# Fitting a minibinder to the sheet of a META domain

The surface this binder covers is mostly β-sheet, with exposed aromatic and methionine side chains and a strand whose backbone is free to pair. It belongs to a META domain-containing protein from Micrococcaceae.

Target sequence: MRGTDATGEVAWLGTDPLTVSSRKANGEWTLFVHTPCNYLQVAVSVQNDVLTQLWRMVSDRGCQEPTDDYQAWTEQLFEQPVQWKLDGDTLTLRNSHATIELKES

Starting minibinder, 71 residues: NRLILRAGGVTIEVLDDIDSEEREEEVRRLIRRIVVALLLLEEPEEEEYEIRVVFRGRAYRFRVIRNRRAQ

Predicted structure:
């Protein structure tokens, strides 16, 4: 996977990738995001090509540098609506914080 | 001072100070969502751990304690 933000290419995504999966339960879509340190369950509203965080639950294990920054960076992505696009097997998530590209799994 | 609730085989302790009746009601609603979210987790590894919930721009901290009872 790869990603960019205001500083340019986000190098750690190449060596410590995120994983993202989704599941619908009780009428609500939830994203399961694993970072190098912790995990998130992000409940989202899906309208057209936009995901809007309704709430998230985050494990709060201590993170050592630099993975604490990776965790914070990842959580910040969901603080604003996220545009999604699936093109072949590549999922792109984009907003003003960042753009990330993941292979479908 | 501290709010502690038991539901679904877990005990959830609120770690933040609750400064209003409105905040307490919101926290109680979040705890119900936490219980559902915990059921969606594949195998928890620990009997006691902390979580953080972010809802409407606020962060809430909780300790989750799983009840171990032989029945």

The binder lays its first helix across the target's Phe32, Gln41, Trp55 and Met57. Its third strand pairs with the target's backbone at Arg56, Val58 and Asp60, and a loop links the helix to that strand.

All structures here are computed, and every verdict on binding comes from a prediction, not a measurement. Each variant is built on the running best, initially the starting design, and compared with it.

## The paired strand and its neighbours

The first variant combines E46P and V54T. The binder's Glu46, in the loop, has no steady contact, while its Val54 pairs with and rests against the target's Arg56. On this prediction, the changes would make binding weaker. Thr54 keeps both contacts and adds a hydrogen bond to Arg56, Pro46 grazes the target's Arg61, and the binder's Glu42 gains a salt bridge to the target's Arg23. These gains leave the decline unexplained.

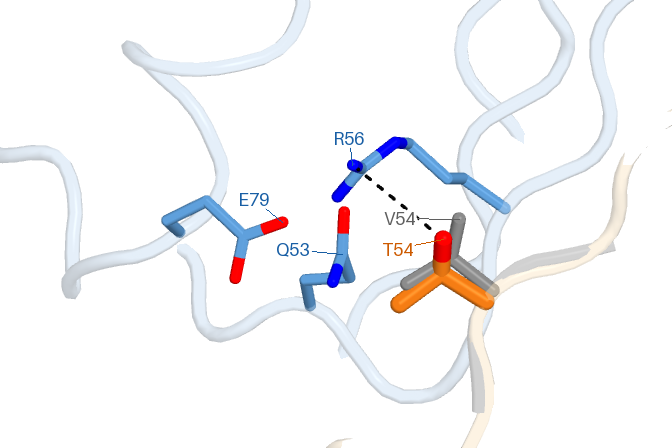
V54T beside the target's Gln53, Arg56 and Glu79, with the old side chain gray, the new one orange and target residues blue. Only one of the repeated predictions is pictured each time, with dashes for its possible hydrogen bonds; the text goes by what most predictions agree on, which may be fewer bonds.

Next come L40K and R52F. The binder's Leu40, on the helix, leans on the target's Phe32. Its Arg52 pairs with the target's Val58 and forms a salt bridge to Glu75, though it sits near the like-charged Arg56. Predicted binding is far down against the running best. No reliable pose emerges, so either the lost nonpolar contact or the lost bridge could be responsible.

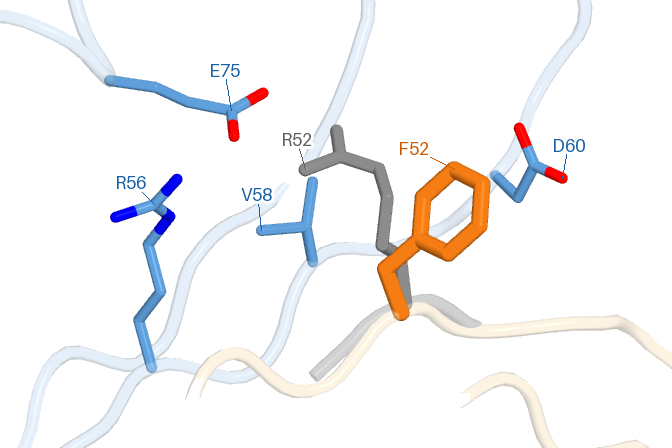
R52F with the target's Arg56, Val58, Asp60 and Glu75.

Another variant joins A37S and V54D. The binder's Ala37, on the helix, touches the target's Met57 and hydrogen-bonds through its backbone to Gln41; Val54 lies along the target's Arg56. Under these changes, predicted affinity moves downward. The model cannot place the binder with confidence. Aspartate generally suits strands poorly, but its effect cannot be separated from the serine's.

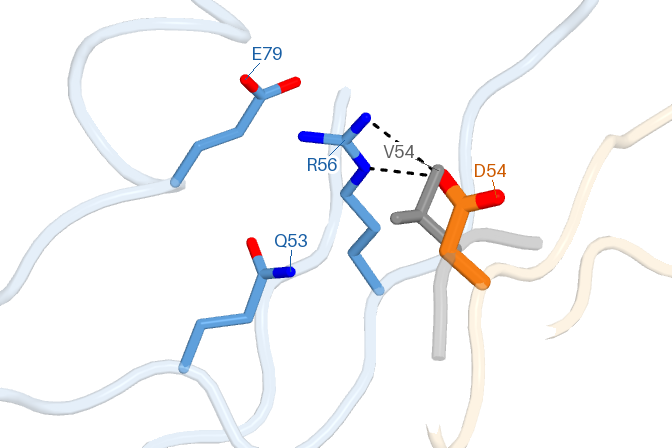
V54D with the target's Gln53, Arg56 and Glu79.

E50Q alters a binder glutamate that pairs backbone to backbone with the target's Asp60, bringing like charges close. On this prediction, it would make binding no different. Gln50 keeps the pairing and removes the charge conflict, which suggests that the repulsion costs little.

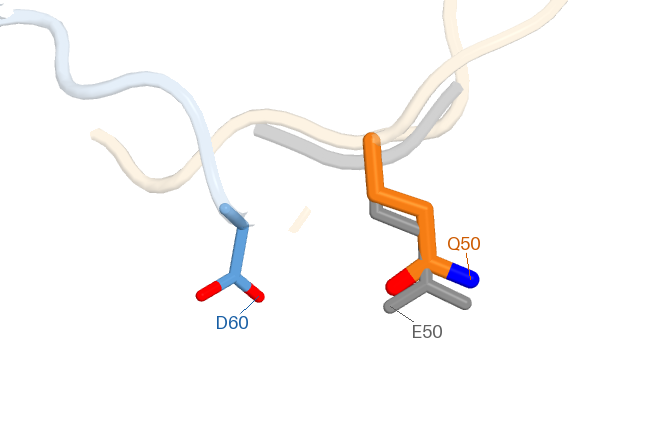
E50Q beside the target's Asp60.

E50K and R52E reverse the binder's charges at Glu50, beside the target's Asp60, and at Arg52, which bridges to Glu75. Computed binding is down against the running best. There is no dependable pose to inspect, though an acid at position 52 would plausibly be unwelcome near those target acids.

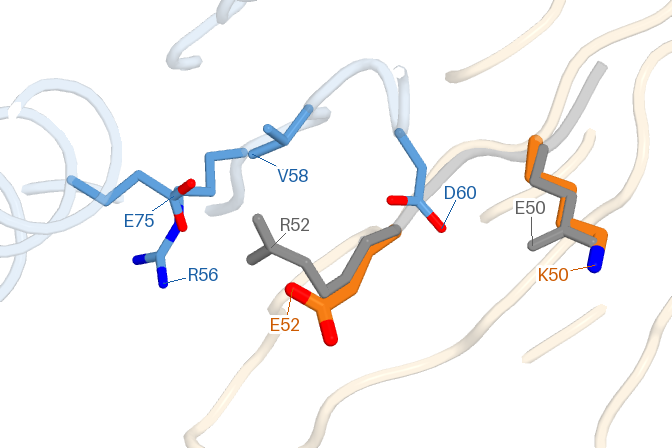
R52E and E50K with the target's Arg56, Val58, Asp60 and Glu75.

V54Y enlarges the binder valine that lies against the target's Arg56. Under V54Y, predicted affinity hardly moves. Tyr54 preserves the backbone pairing and also reaches the target's Val58, while the binder's Arg52 no longer sits close to Arg56. The site appears to have room for a ring without rewarding it.

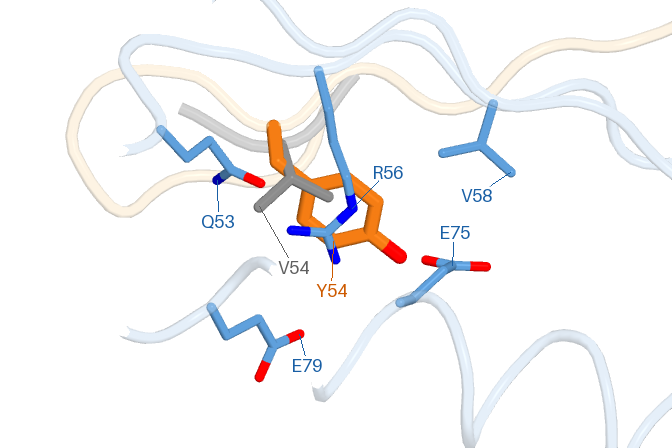
V54Y with the target's Gln53, Arg56, Val58, Glu75 and Glu79.

E45Y and V53Y follow. The binder's Glu45, in the loop, only brushes the target's Arg61, and its Val53 sits against Trp55 and Met57. On this prediction, binding would be about the same. Tyr45 finds no steady partner, and Tyr53 keeps the valine's contacts. The binder's Ala37 replaces its Arg33 against the target's Trp55, and its Arg52 gains a bridge to Asp60. A larger, mostly nonpolar side chain seems tolerable at position 53.

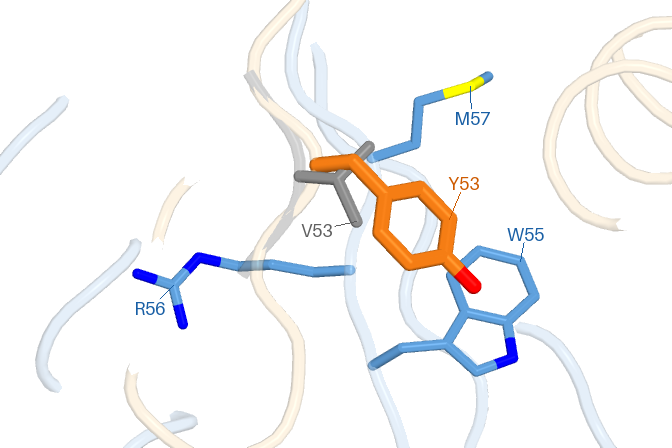
V53Y with the target's Trp55, Arg56 and Met57.

## Where helix and strand meet the sheet

The next variant carries A37N and Y49I. The binder's Ala37 contacts the target's Gln41 and Met57, while its Tyr49, early in the strand, has no steady partner. Predicted binding is up, and this variant becomes the running best.

Asn37 hydrogen-bonds to the target's Gln41 and touches Trp55, and Ile49 lies against Arg61. Nearby contacts shift: the binder's Ile34 takes over from its Leu38 at the target's Met57, its Leu41 leaves Tyr39 and replaces Leu40 at Phe32, and Leu40's backbone bonds to the target's Arg23. An amide suits the polar Gln41 and isoleucine suits a strand, so either change may contribute.

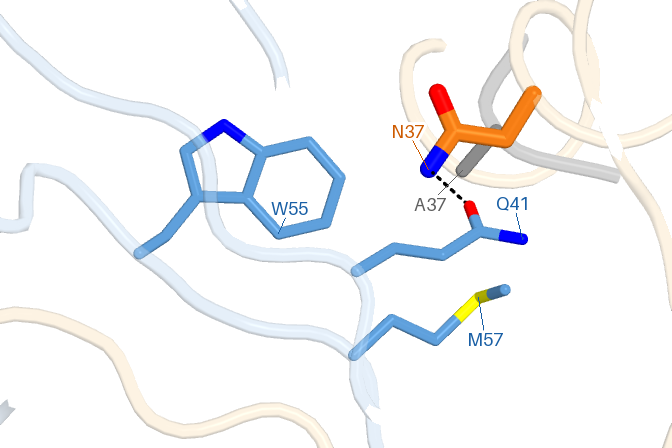
A37N with the target's Gln41, Trp55 and Met57.

E50F and I51L alter neighbouring binder residues, Glu50 paired with the target's Asp60 and Ile51 resting on Met57. Under these changes, modelled affinity stays about level. The pairing and the methionine contact both survive, and the binder's Glu43 meets the target's Tyr39. Leucine apparently supplies much the same nonpolar surface as isoleucine.

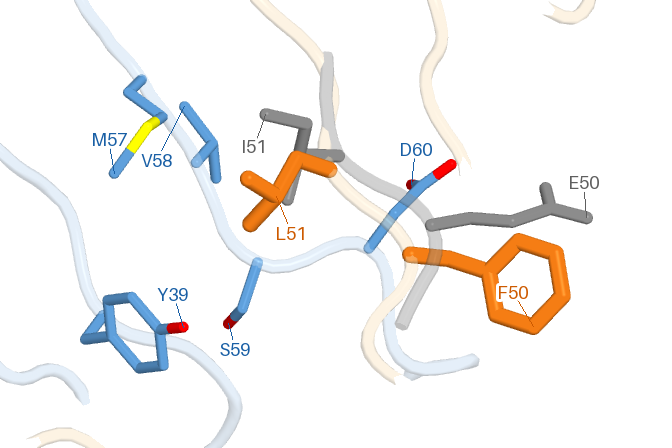
I51L and E50F with the target's Tyr39, Met57, Val58, Ser59 and Asp60.

E43Q neutralises a binder loop residue that just skims the target's Tyr39. On this prediction, it would leave binding essentially unchanged. Gln43 has no steady contact, so in this pose there seems little to lose.

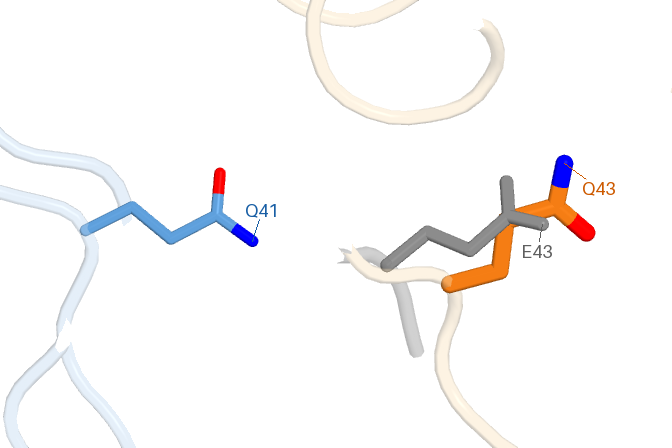
E43Q near the target's Gln41.

L41S and R52Y come together. The binder's Leu41, just past the helix, touches the target's Phe32; its Arg52 pairs with Val58 and bridges to Glu75, close to Arg56. Computed binding is up, and both changes enter the running best.

Ser41 still touches Phe32 and adds a hydrogen bond to the target's Gln41. Tyr52 keeps the pairing, lies against Val58, Asp60 and Glu75, and hydrogen-bonds to Glu75. Tyrosine plausibly offers broad contact and a donor for that acid without placing a positive charge near Arg56, although the serine may share the credit.

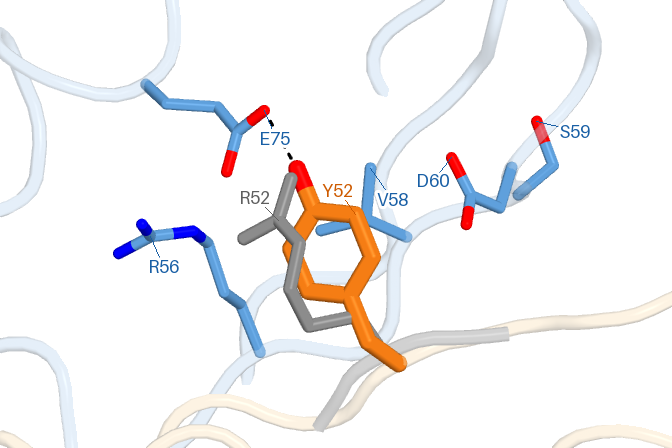
R52Y with the target's Arg56, Val58, Ser59, Asp60 and Glu75.

The following variant has E46Q and V53D. The binder's Glu46 now forms a salt bridge with the target's Arg61, and its Val53 covers Trp55 and Met57. Under these changes, predicted affinity moves sharply downward. No trustworthy pose results. A charge against that nonpolar patch is a likely cause, but the bridge is removed too.

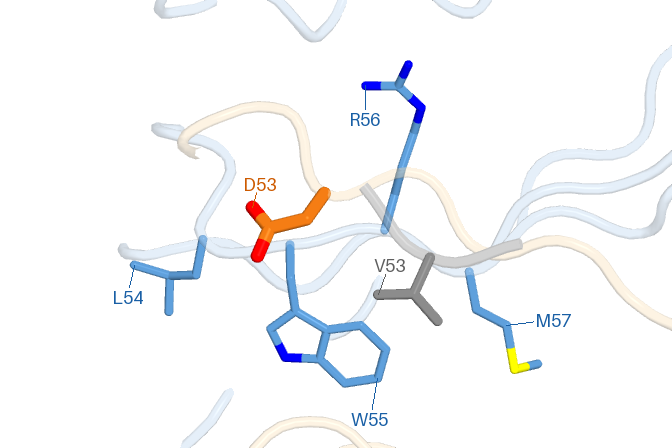
V53D, with the variant laid onto the earlier design's pose, beside the target's Leu54, Trp55, Arg56 and Met57.

## The loop and the contacts on either side

E45L replaces a binder loop glutamate that has no steady contact in the running best. On this prediction, it would make binding stronger, and it is carried forward.

Leu45 settles against the target's Tyr39. The binder's Leu30 and Ile34 reach the target's Trp55, and Ile34's backbone bonds to Gln41. In exchange, the binder's Asn37, Leu40 and Ser41 release the target's Trp55, Arg23 and Phe32, respectively. Leucine probably helps by covering the aromatic ring and reseating the helix. Tyrosine at position 45 found no such contact in an earlier background, so nonpolar bulk alone may not suffice.

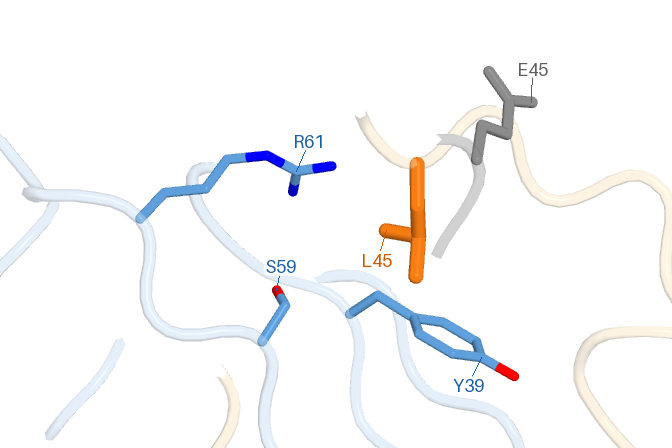
E45L with the target's Tyr39, Ser59 and Arg61.

L38V and E43A shorten binder residues that now both touch the target's Tyr39; Glu43 also rests against and hydrogen-bonds to the target's His34. Predicted binding is far down against the running best. Val38 has no steady contact, Ala43 keeps only Tyr39, and the binder's Leu30 and Ile34 lose their links to the target's Trp55 and Gln41. The shorter side chains may fail to hold the helix in place.

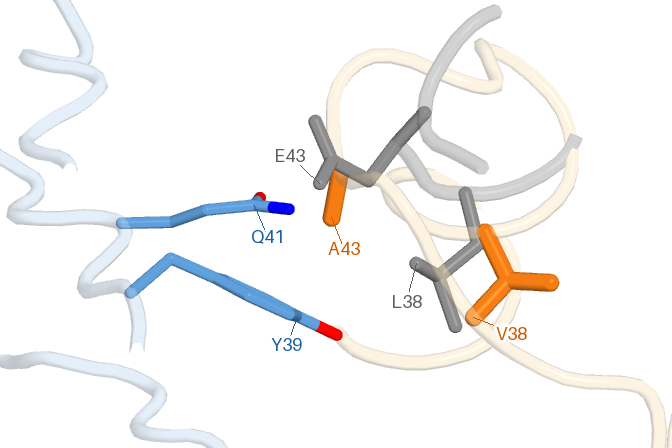
E43A and L38V, with the old binder laid onto the new pose, beside the target's Tyr39 and Gln41.

E50R puts a positive charge where the binder's Glu50 pairs with the target's Asp60. Under E50R, computed affinity falls steeply. The backbone pairing remains, but no salt bridge forms, and the same Leu30 and Ile34 contacts vanish from the binder's helix. Local contacts do not explain that distant effect. Opposite charges on paper evidently guarantee nothing.

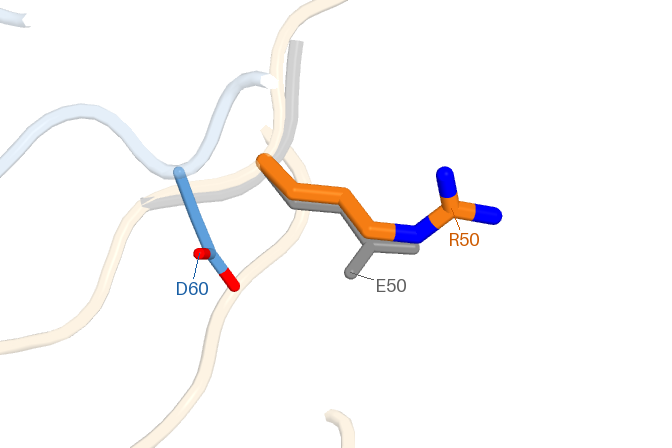
E50R beside the target's Asp60.

E50I and Y52K change the binder's Glu50, paired with the target's Asp60, and its Tyr52, which spans Val58, Asp60 and Glu75. On this prediction, binding would be much weaker. Ile50 touches Asp60, and Lys52 bridges to Glu75 but brings a like charge near Arg56. The binder's helix regains older contacts through Asn37, Leu38 and Leu40 while losing those of Leu30 and Ile34 to the target's Trp55 and Gln41. A bridge may be poor compensation for the ring, though Ile50 could also matter.

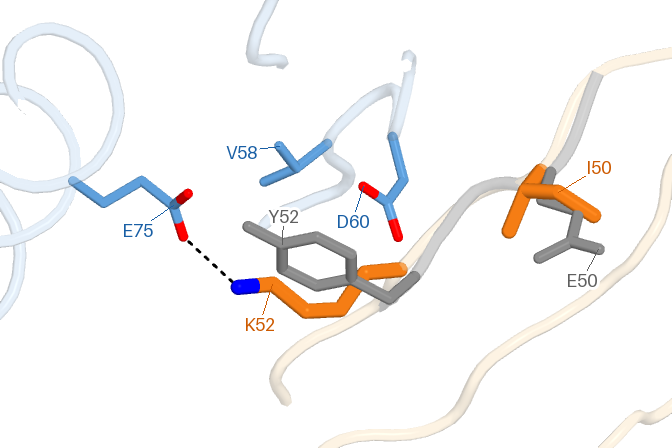
Y52K and E50I with the target's Val58, Asp60 and Glu75.

Y52D changes that same binder tyrosine alone, with its contacts to the target's Val58, Asp60 and Glu75. Modelled binding is far down against the running best. Asp52 retains only the backbone pairing and sits near the like-charged Asp60. The binder's helix again loses those Leu30 and Ile34 contacts, picking up others with the target's Ala25, Asn26 and Met57. Lost surface and repulsion are both likely costs.

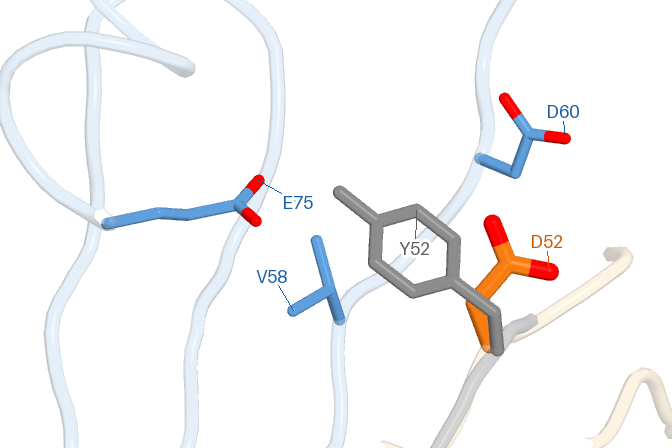
Y52D with the target's Val58, Asp60 and Glu75.

E43I replaces the binder glutamate that touches the target's Tyr39 and bonds to His34. Under E43I, predicted affinity drops a long way. Ile43 only grazes Tyr39, and the binder's Leu30 and Ile34 lose the same contacts, despite gains at the target's Arg23 and Val58. The His34 bond seems important in this pose; it had not formed when E43Q made no difference.

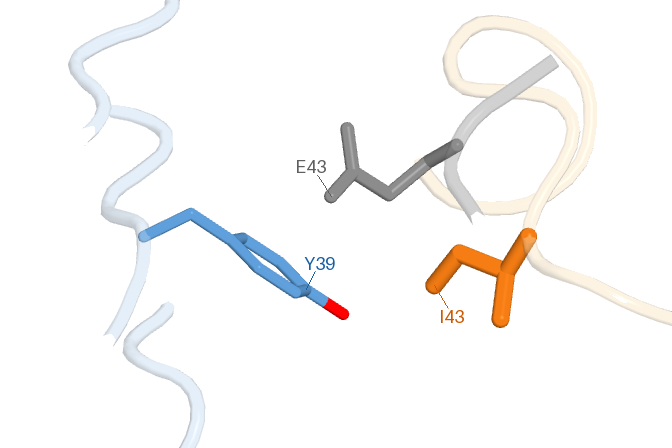
E43I, with the old binder laid onto the new pose, beside the target's Tyr39.

L38W and E46L alter the binder's Leu38, against the target's Tyr39, and its Glu46, which lies along and bridges to Arg61. On this prediction, they would make binding weaker. Trp38 touches both Tyr39 and Met57, but Leu46 scarcely reaches Arg61, and the binder's Asn37 loses a hydrogen bond to the target's Arg23. The polar losses may outweigh the added surface.

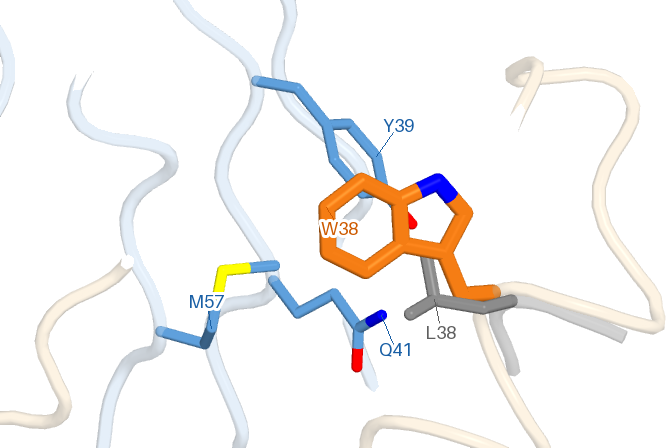
L38W with the target's Tyr39, Gln41 and Met57.

## The whole interface

The best design overall carries A37N, L41S, E45L, Y49I and R52Y. It is predicted to bind far better than the start, with a confidently modelled interface.

Its sequence: NRLILRAGGVTIEVLDDIDSEEREEEVRRLIRRIVVNLLLSEEPLEEEIEIYVVFRGRAYRFRVIRNRRAQ

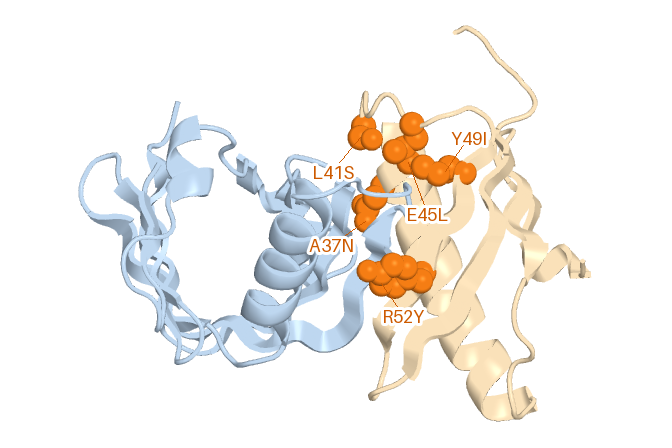
The final complex, with the target pale blue, the binder pale orange and the side chains that differ from the start as orange spheres.

The predictions favor a binder strand that pairs through positions 50, 52 and 54 with the target's Asp60, Val58 and Arg56. At position 52 they favor tyrosine, which covers the strand and bonds to Glu75. The target's Trp55 and Met57 are best met by largely nonpolar side chains, here the binder's Leu30, Ile34, Ile51, Val53 and Phe55, while its Leu38 and Leu45 cover the target's Tyr39.

Around that core, the favored design has specific polar partners: the binder's Asn37 for the target's Arg23 and Gln41, its Glu43 for His34, and its Glu46 for Arg61, with Ile49 alongside. Several of these were tested only in combination, so their individual worth is uncertain.

The predictions argue against arginine at binder position 50, aspartate at 52 and isoleucine at 43. Less certainly, they disfavor a charge at 53, a shorter side chain at 38 and removing the acid at 46. Many of the steepest predicted losses also pull the binder's Leu30 and Ile34 off the target's Trp55, so each change is best judged across the whole interface.